# Mutating a minibinder against ferredoxin

Target, ferredoxin: MTTEYRVALDRAACDGVFACLVRDDRFVEASDGLATIGATDTDGEETVVATFDDDRIEAARQAAAACPVDAISVSEGSDE

Starting binder: SAYAEKISILRSVVEGARIMAERRARRPGMTPARANRIFDTLINFTRNMVDSPEADRLIEELKEIREAMLAVVEAAQNQ

Predicted complex (target, then binder):
Amino acid sequence: MTTEYRVALDRAACDGVFACLVRDDRFVEASDGLATIGATDTDGEETVVATFDDDRIEAARQAAAACPVDAISVSEGSDE
Amino acid sequence: SAYAEKISILRSVVEGARIMAERRARRPGMTPARANRIFDTLINFTRNMVDSPEADRLIEELKEIREAMLAVVEAAQNQ
Repeated sequence: MTTEYRVALDRAACDGVFACLVRDDRFVEASDGLATIGATDTDGEETVVATFDDDRIEAARQAAAACPVDAISVSEGSDE
Repeated sequence: SAYAEKISILRSVVEGARIMAERRARRPGMTPARANRIFDTLINFTRNMVDSPEADRLIEELKEIREAMLAVVEAAQNQ
């Protein structure tokens, strides 16, 4: 049983604090030195959104909890 | 266990700061002011998370990482 969920990252707010990379390896350093999600094209993007349908939602929540500026949000389904 | 979870979060913050300092100190656009602003954010986050001796120790680690990063940033600007 898997739950579809969305992970949103506000890259401008994050300012390259890499606590999220420690907790979820789907967060990576982009070419501009800020964090991003996976292989998403992030040239100039302020916010990156990815949808997952796997059993790793807890890892994403742990990354969100470690973000000192609350730049990461994790939401299940289409609304809360 | 709420305390243990808070400390675990803070350890991740410190480890992330080490990675950030190592990878971003020499990047174009990294200035002493920007580096200090990042570390101010990390220290405030740590201080607000929990008031304990371990949190104080982690703040000291952040200050040490900051000093090491600033040395590299300032050297890169002067070269």

All structures and binding effects described here were computed, not measured.

## Step 1: S12F+L42I

Binder Ser12, in helix 1, lay against target Val22 and Arg23 and hydrogen-bonded to the arginine. Binder Leu42, in helix 2, touched target Val17 and Pro68. Predicted affinity increased over the starting design, making this variant the incumbent.

Phe12 kept both neighbours without the hydrogen bond, and Ile42 touched only Val17. Binder Val13 and Phe45 reached target Ala66, and binder Met20 reached Val17. Binder Ser8 lost its hydrogen bonds to target Arg23, and binder Arg27 its salt bridge to target Glu29. Broader nonpolar packing may have outweighed those losses, though neither mutation can take sole credit.

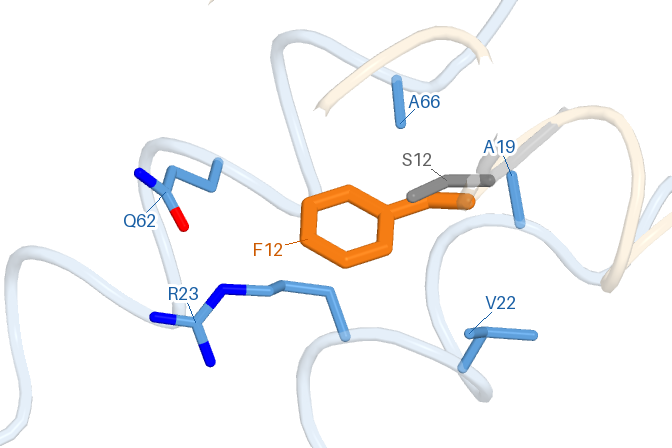
S12F near target Val22 and Arg23, with the old side chain gray, the new one orange and target residues blue. Here and below, any dashes link polar atoms that lie close in one sampled model; the discussion ignores those that don't recur across predictions.

## Step 2: F12Y+D40N

Binder Phe12 rested on target Val22 and Arg23, while Asp40 in helix 2 had no lasting target contact. Modelled binding was improved, and both mutations were carried forward.

Tyr12 kept the same partners and Asn40 found none, so the contacts did not explain the gain. A hydroxyl might suit the ring's partly polar surroundings, or removing a negative charge might help against this acidic target.

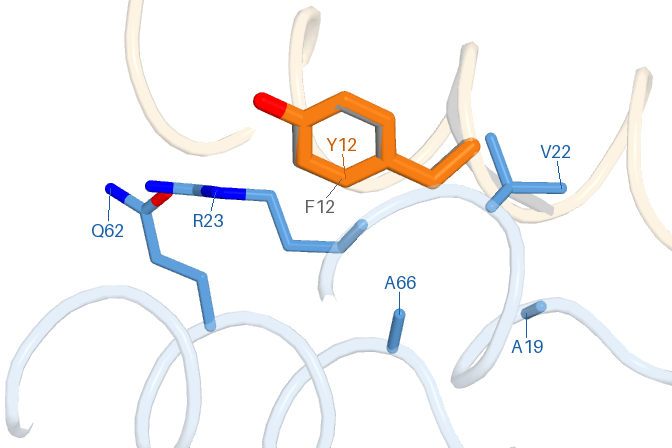
F12Y beside target Val22 and Arg23.

## Step 3: A2P+P32L

Neither binder Ala2, at the start of helix 1, nor Pro32, at the start of helix 2, steadily touched the target. The pair probably improved binding, according to the prediction, and joined the incumbent.

The new residues also stayed off the interface. Proline restricts the backbone, so an effect on the binder's own fold was conceivable, but the contacts offered no explanation.

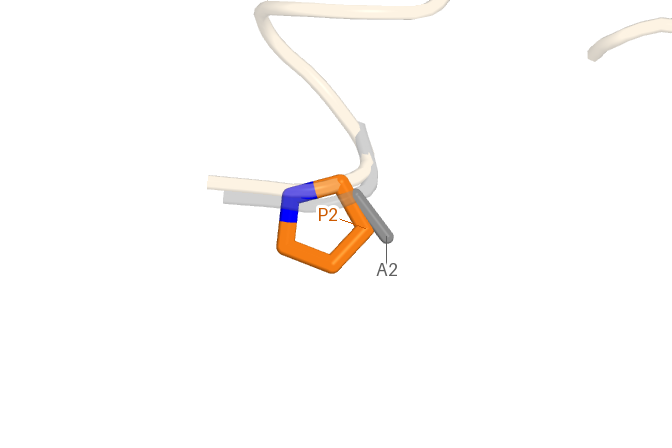
A2P, with no target residue near enough to be drawn.

## Step 4: Y12F+F45W

Binder Tyr12 covered target Val22 and Arg23, and Phe45 in helix 2 lay on target Ala66, Cys67 and Pro68. The model said these mutations greatly weakened the interface, and the incumbent stayed.

The variant could not be placed reliably on the target. Tryptophan's larger ring may have fitted poorly, but the missing tyrosine hydroxyl could also have mattered.

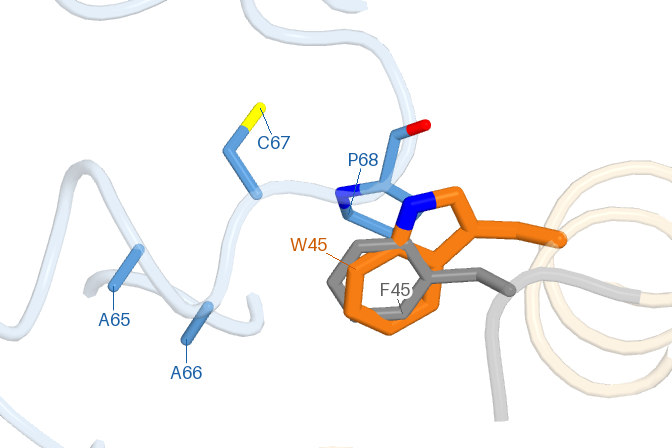
F45W by target Ala66, Cys67 and Pro68.

## Step 5: I9L+Y12F

Binder Ile9 sat on target Ala65 and Ala66, one helical turn from Tyr12 and its partners, target Val22 and Arg23. Predicted affinity fell far below the incumbent's.

Both replacements kept those neighbours. Binder Met20 left target Val17, although binder Arg34 gained a salt bridge to target Asp15. The altered branching or the absent hydroxyl may have shifted helix 1, but the contacts hardly accounted for so large a drop.

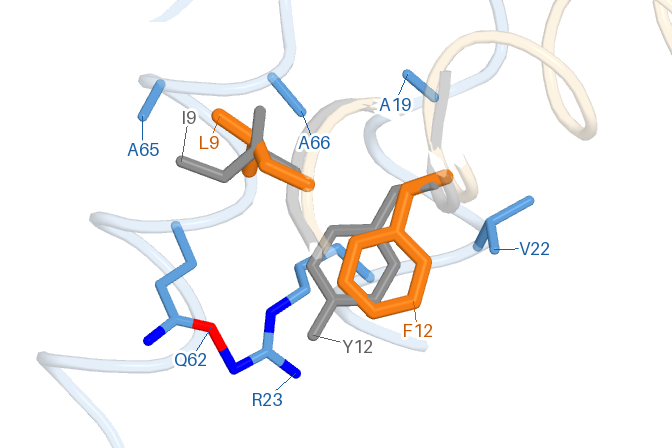
Y12F and I9L near target Val22, Arg23, Ala65 and Ala66.

## Step 6: Y12F+V72E

Binder Tyr12 lay against target Val22 and Arg23, whereas Val72 in helix 3 had no steady contact. Computed binding was severely impaired, and the pair was discarded.

Phe12 held its place, Glu72 stayed clear, and binder Arg34 again paired with target Asp15. However, binder Met20 lost target Val17, and binder Arg24 lost its hydrogen bond to target Gly16 and its packing on Gly33. The recurring losses with Y12F suggested a preference for tyrosine, though glutamate could also have disturbed the binder's fold.

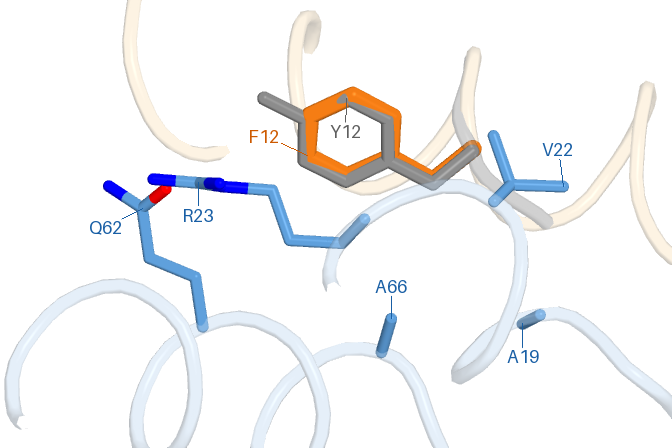
Y12F next to target Val22 and Arg23.

## Step 7: I9L+F45W

Binder Ile9 touched target Ala65 and Ala66, and Phe45 spanned target Ala66, Cys67 and Pro68. Mutating both probably impaired binding, by a large predicted margin.

Leu9 kept its contacts, but Trp45 missed Cys67. Binder Met20 moved from target Gly16 and Val17 to Phe18, and binder Val13 picked up target Ala19. The bulkier ring may have changed how the helices sat, with leucine possibly contributing.

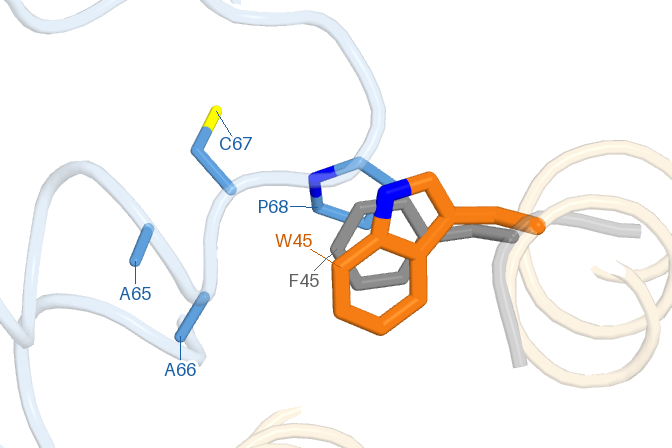
F45W against target Ala66, Cys67 and Pro68.

## Step 8: E5D+F45W

Binder Glu5 in helix 1 lay near the like-charged target Glu58, and Phe45 rested on target Ala66, Cys67 and Pro68. The model indicated a weaker interface, so the incumbent stood.

The shorter Asp5 avoided Glu58, and binder Val13 reached target Ala19, but Trp45 again missed Cys67. Any relief of repulsion apparently failed to offset a poorer fit at position 45.

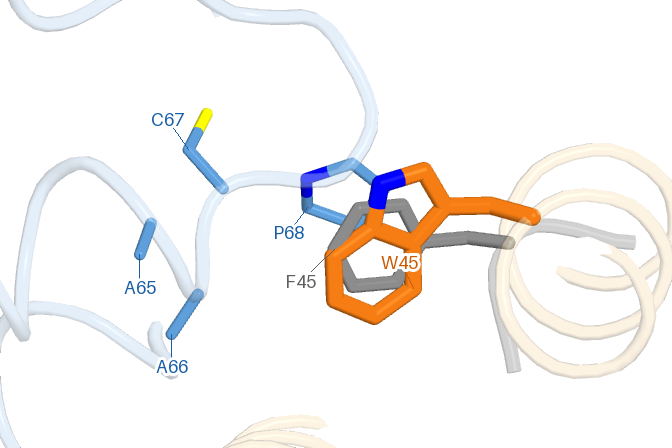
F45W alongside target residues Ala65 to Pro68.

## Step 9: R23M+F45K

Binder Arg23 in helix 1 formed a salt bridge with target Glu29, while Phe45 covered target Ala66, Cys67 and Pro68. Expected affinity decreased sharply relative to the incumbent.

No dependable binding arrangement emerged. Methionine cannot form a salt bridge, and lysine brought a charge to a nonpolar patch, so either could have been responsible.

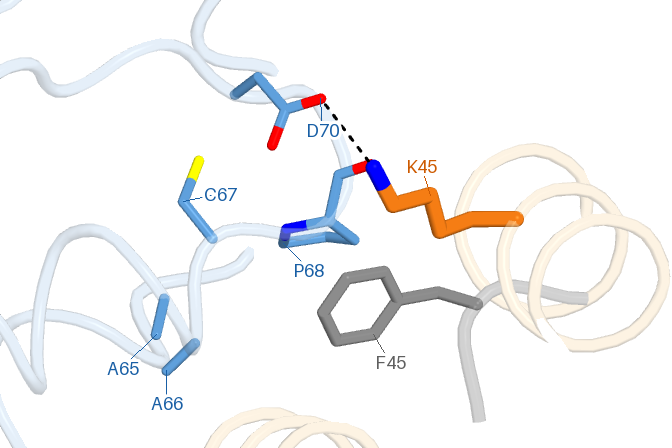
F45K near target Ala66, Cys67, Pro68 and Asp70.

## Step 10: G16D+F45L

Binder Gly16 in helix 1 only grazed target Val17, Phe18, Ala19 and Val22. Binder Phe45 lay over target Ala66, Cys67 and Pro68. Predicted binding was badly impaired, and neither mutation was kept.

The complex was too uncertain to read contacts from. Aspartate plausibly crowded a tight, nonpolar space, and leucine may have covered less surface than the flat ring.

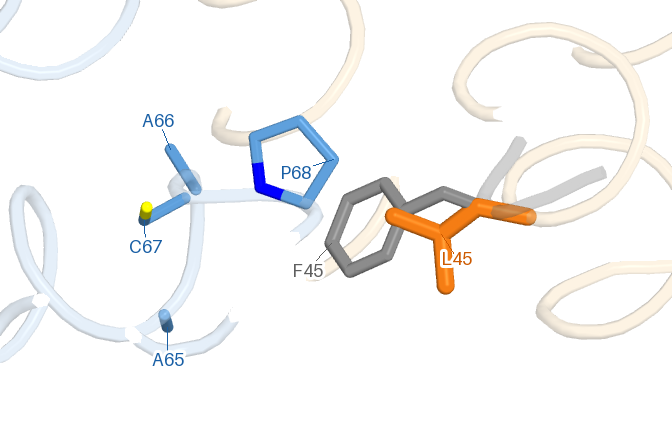
F45L near target Ala66, Cys67 and Pro68, with the variant superimposed on the earlier design's pose.

## Step 11: Y12S+A68E

Binder Tyr12 contacted target Val22 and Arg23, and Ala68 in helix 3 had no regular target partner. The prediction was that these mutations probably impaired binding a great deal.

Ser12 kept both neighbours, and it and binder Ser8 recovered their hydrogen bonds to target Arg23. Glu68 made no steady contact. The restored bonds seemed a poor substitute for the ring, although the added negative charge may also have cost something.

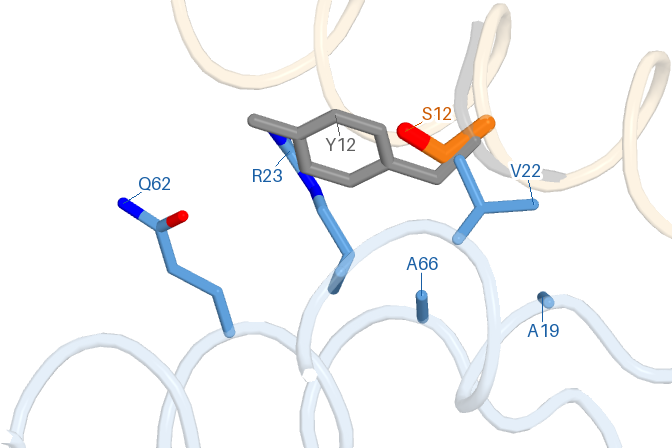
Y12S beside target Val22 and Arg23.

## Step 12: I19V+R23N

Binder Ile19 in helix 1 brushed target Phe18 and Val22, and binder Arg23 paired with target Glu29. The model said the interface became much weaker than the incumbent's.

It found no convincing placement. Asparagine, short and neutral, presumably could not replace the salt bridge, while valine may have thinned the neighbouring packing.

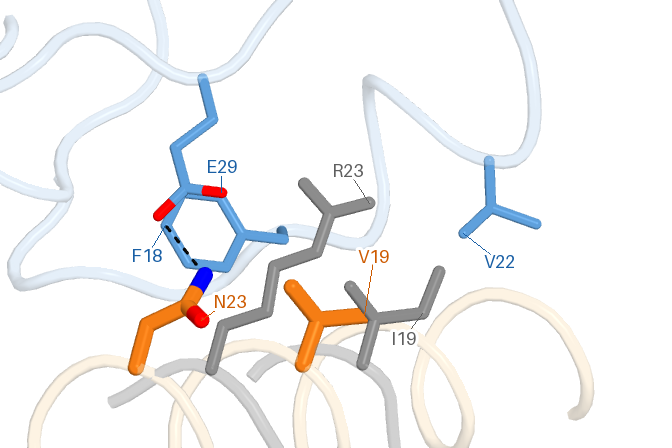
I19V and R23N near target Phe18, Val22 and Glu29.

## Step 13: R23H+F45I

Binder Arg23 reached target Glu29, and Phe45 sat on target Ala66, Cys67 and Pro68. Computed affinity dropped steeply, leaving the incumbent in place.

The binder's position was again unresolved. Histidine is shorter than arginine and mostly uncharged, and isoleucine lacks a flat face. Both explanations fitted the earlier mutations at these positions, but the effects could not be separated.

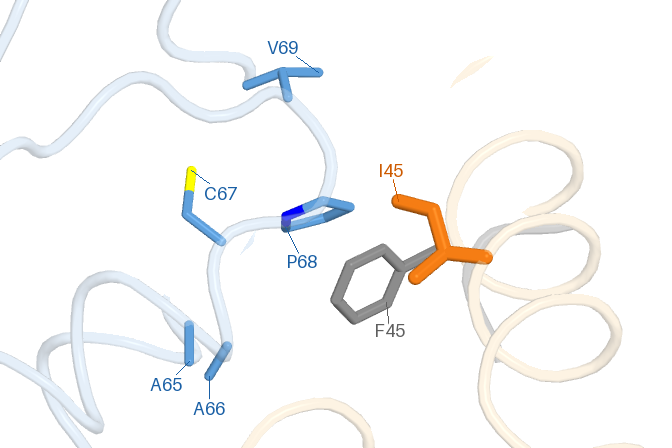
F45I near target Ala66, Cys67 and Pro68, with the variant overlaid on the earlier design's pose.

## Step 14: Y12S+A76V

Binder Tyr12 leaned on target Val22 and Arg23, while Ala76 in helix 3 made no persistent contact. Modelled binding was impaired, and the variant was set aside.

Binder Ser12 and Ser8 again hydrogen-bonded to target Arg23, and Val76 stayed off the interface. A loss with a different, uncharged companion mutation strengthened the inference that the ring mattered.

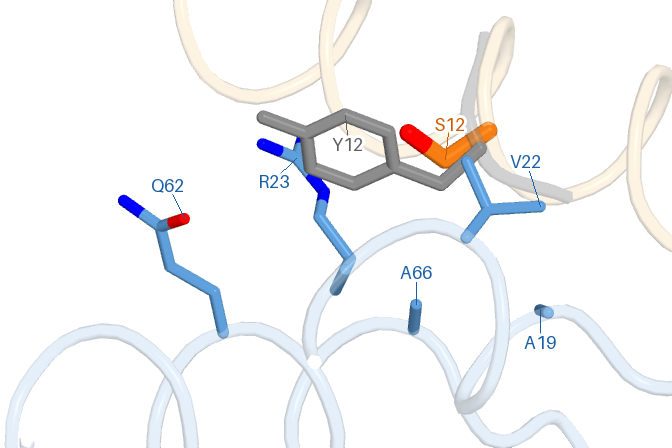
Y12S facing target Val22 and Arg23.

## Step 15: Y12S+R57E

Binder Tyr12 rested against target Val22 and Arg23, and Arg57 in helix 3 had no stable target contact. Binding probably suffered, with a large predicted loss against the incumbent.

The serine hydrogen bonds to target Arg23 returned, and Glu57 found no partner. The drop exceeded that of step 14, perhaps because the charge reversal repelled the acidic target or unsettled the binder's helices.

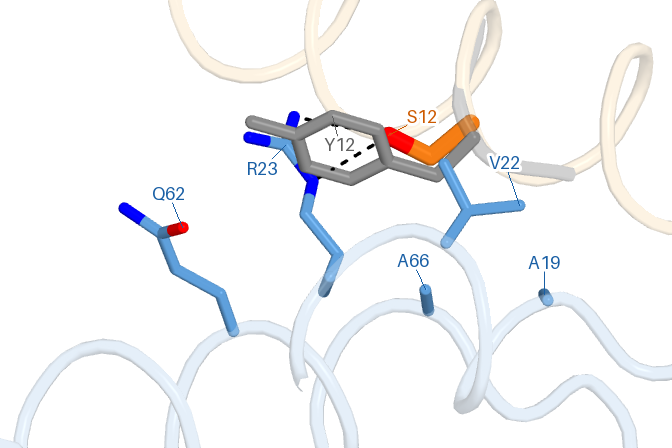
Y12S close to target Val22 and Arg23.

## Step 16: R24Q+R27K

Binder Arg24 in helix 1 hydrogen-bonded to the backbone of target Asp15, Gly16 and Gly33 and lay against Gly16, Phe18 and Gly33. Binder Arg27, in the following loop, bonded to the backbone of target Ser31 and Asp32 and touched Asp32 and Gly33. The model said the interface stayed about as strong, and the incumbent was retained.

Gln24 kept the hydrogen bonds to Gly16 and Gly33 and the packing on Phe18 and Gly33. Lys27 exchanged the arginine's contacts for a salt bridge with target Glu29, which may have balanced the losses.

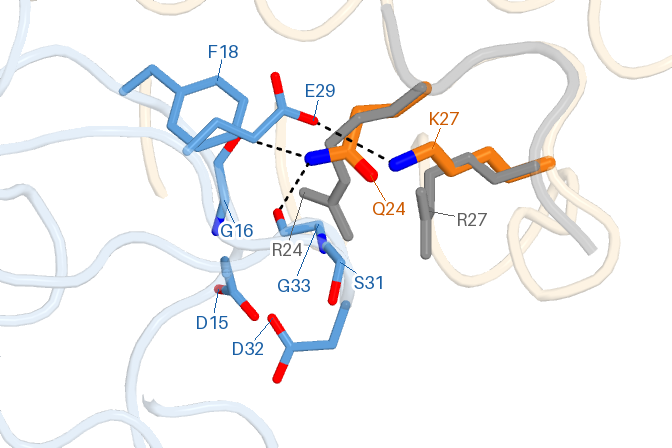
R24Q and R27K among target Asp15, Gly16, Phe18, Glu29, Ser31, Asp32 and Gly33.

## What the predictions favored

The best design came from step 3. It carried A2P+S12Y+P32L+D40N+L42I and was predicted to bind far better than the start, with a confidently modelled interface.

Final binder: SPYAEKISILRYVVEGARIMAERRARRPGMTLARANRIFNTIINFTRNMVDSPEADRLIEELKEIREAMLAVVEAAQNQ

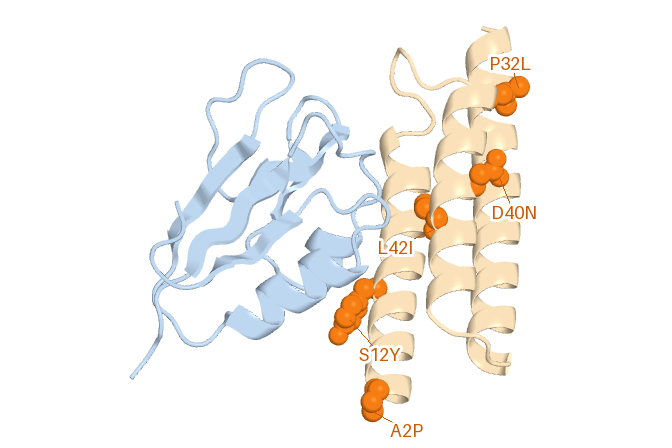
The final complex, with the target pale blue, the binder pale orange and side chains that differ from the start as orange spheres.

Mutations always came in pairs, so each preference is an inference. The predictions favored an aromatic residue, preferably tyrosine, at binder position 12 against target Val22 and Arg23, and phenylalanine at 45 over target Ala66, Cys67 and Pro68. Nonpolar binder residues Ile9, Val13, Met20 and Ile42 filled out the packing around target Ala65, Ala66 and Val17.

On the polar side, they favored arginine at binder position 23 for target Glu29. Positions 24 and 27 tolerated glutamine and lysine together, suggesting that suitable hydrogen-bond donors sufficed there.

The predictions argued against replacing binder Phe45 or Arg23 and against trading Tyr12 for serine's hydrogen bonds. More tentatively, they disfavored leucine at binder position 9, aspartate at the snug Gly16, and new glutamates in helix 3.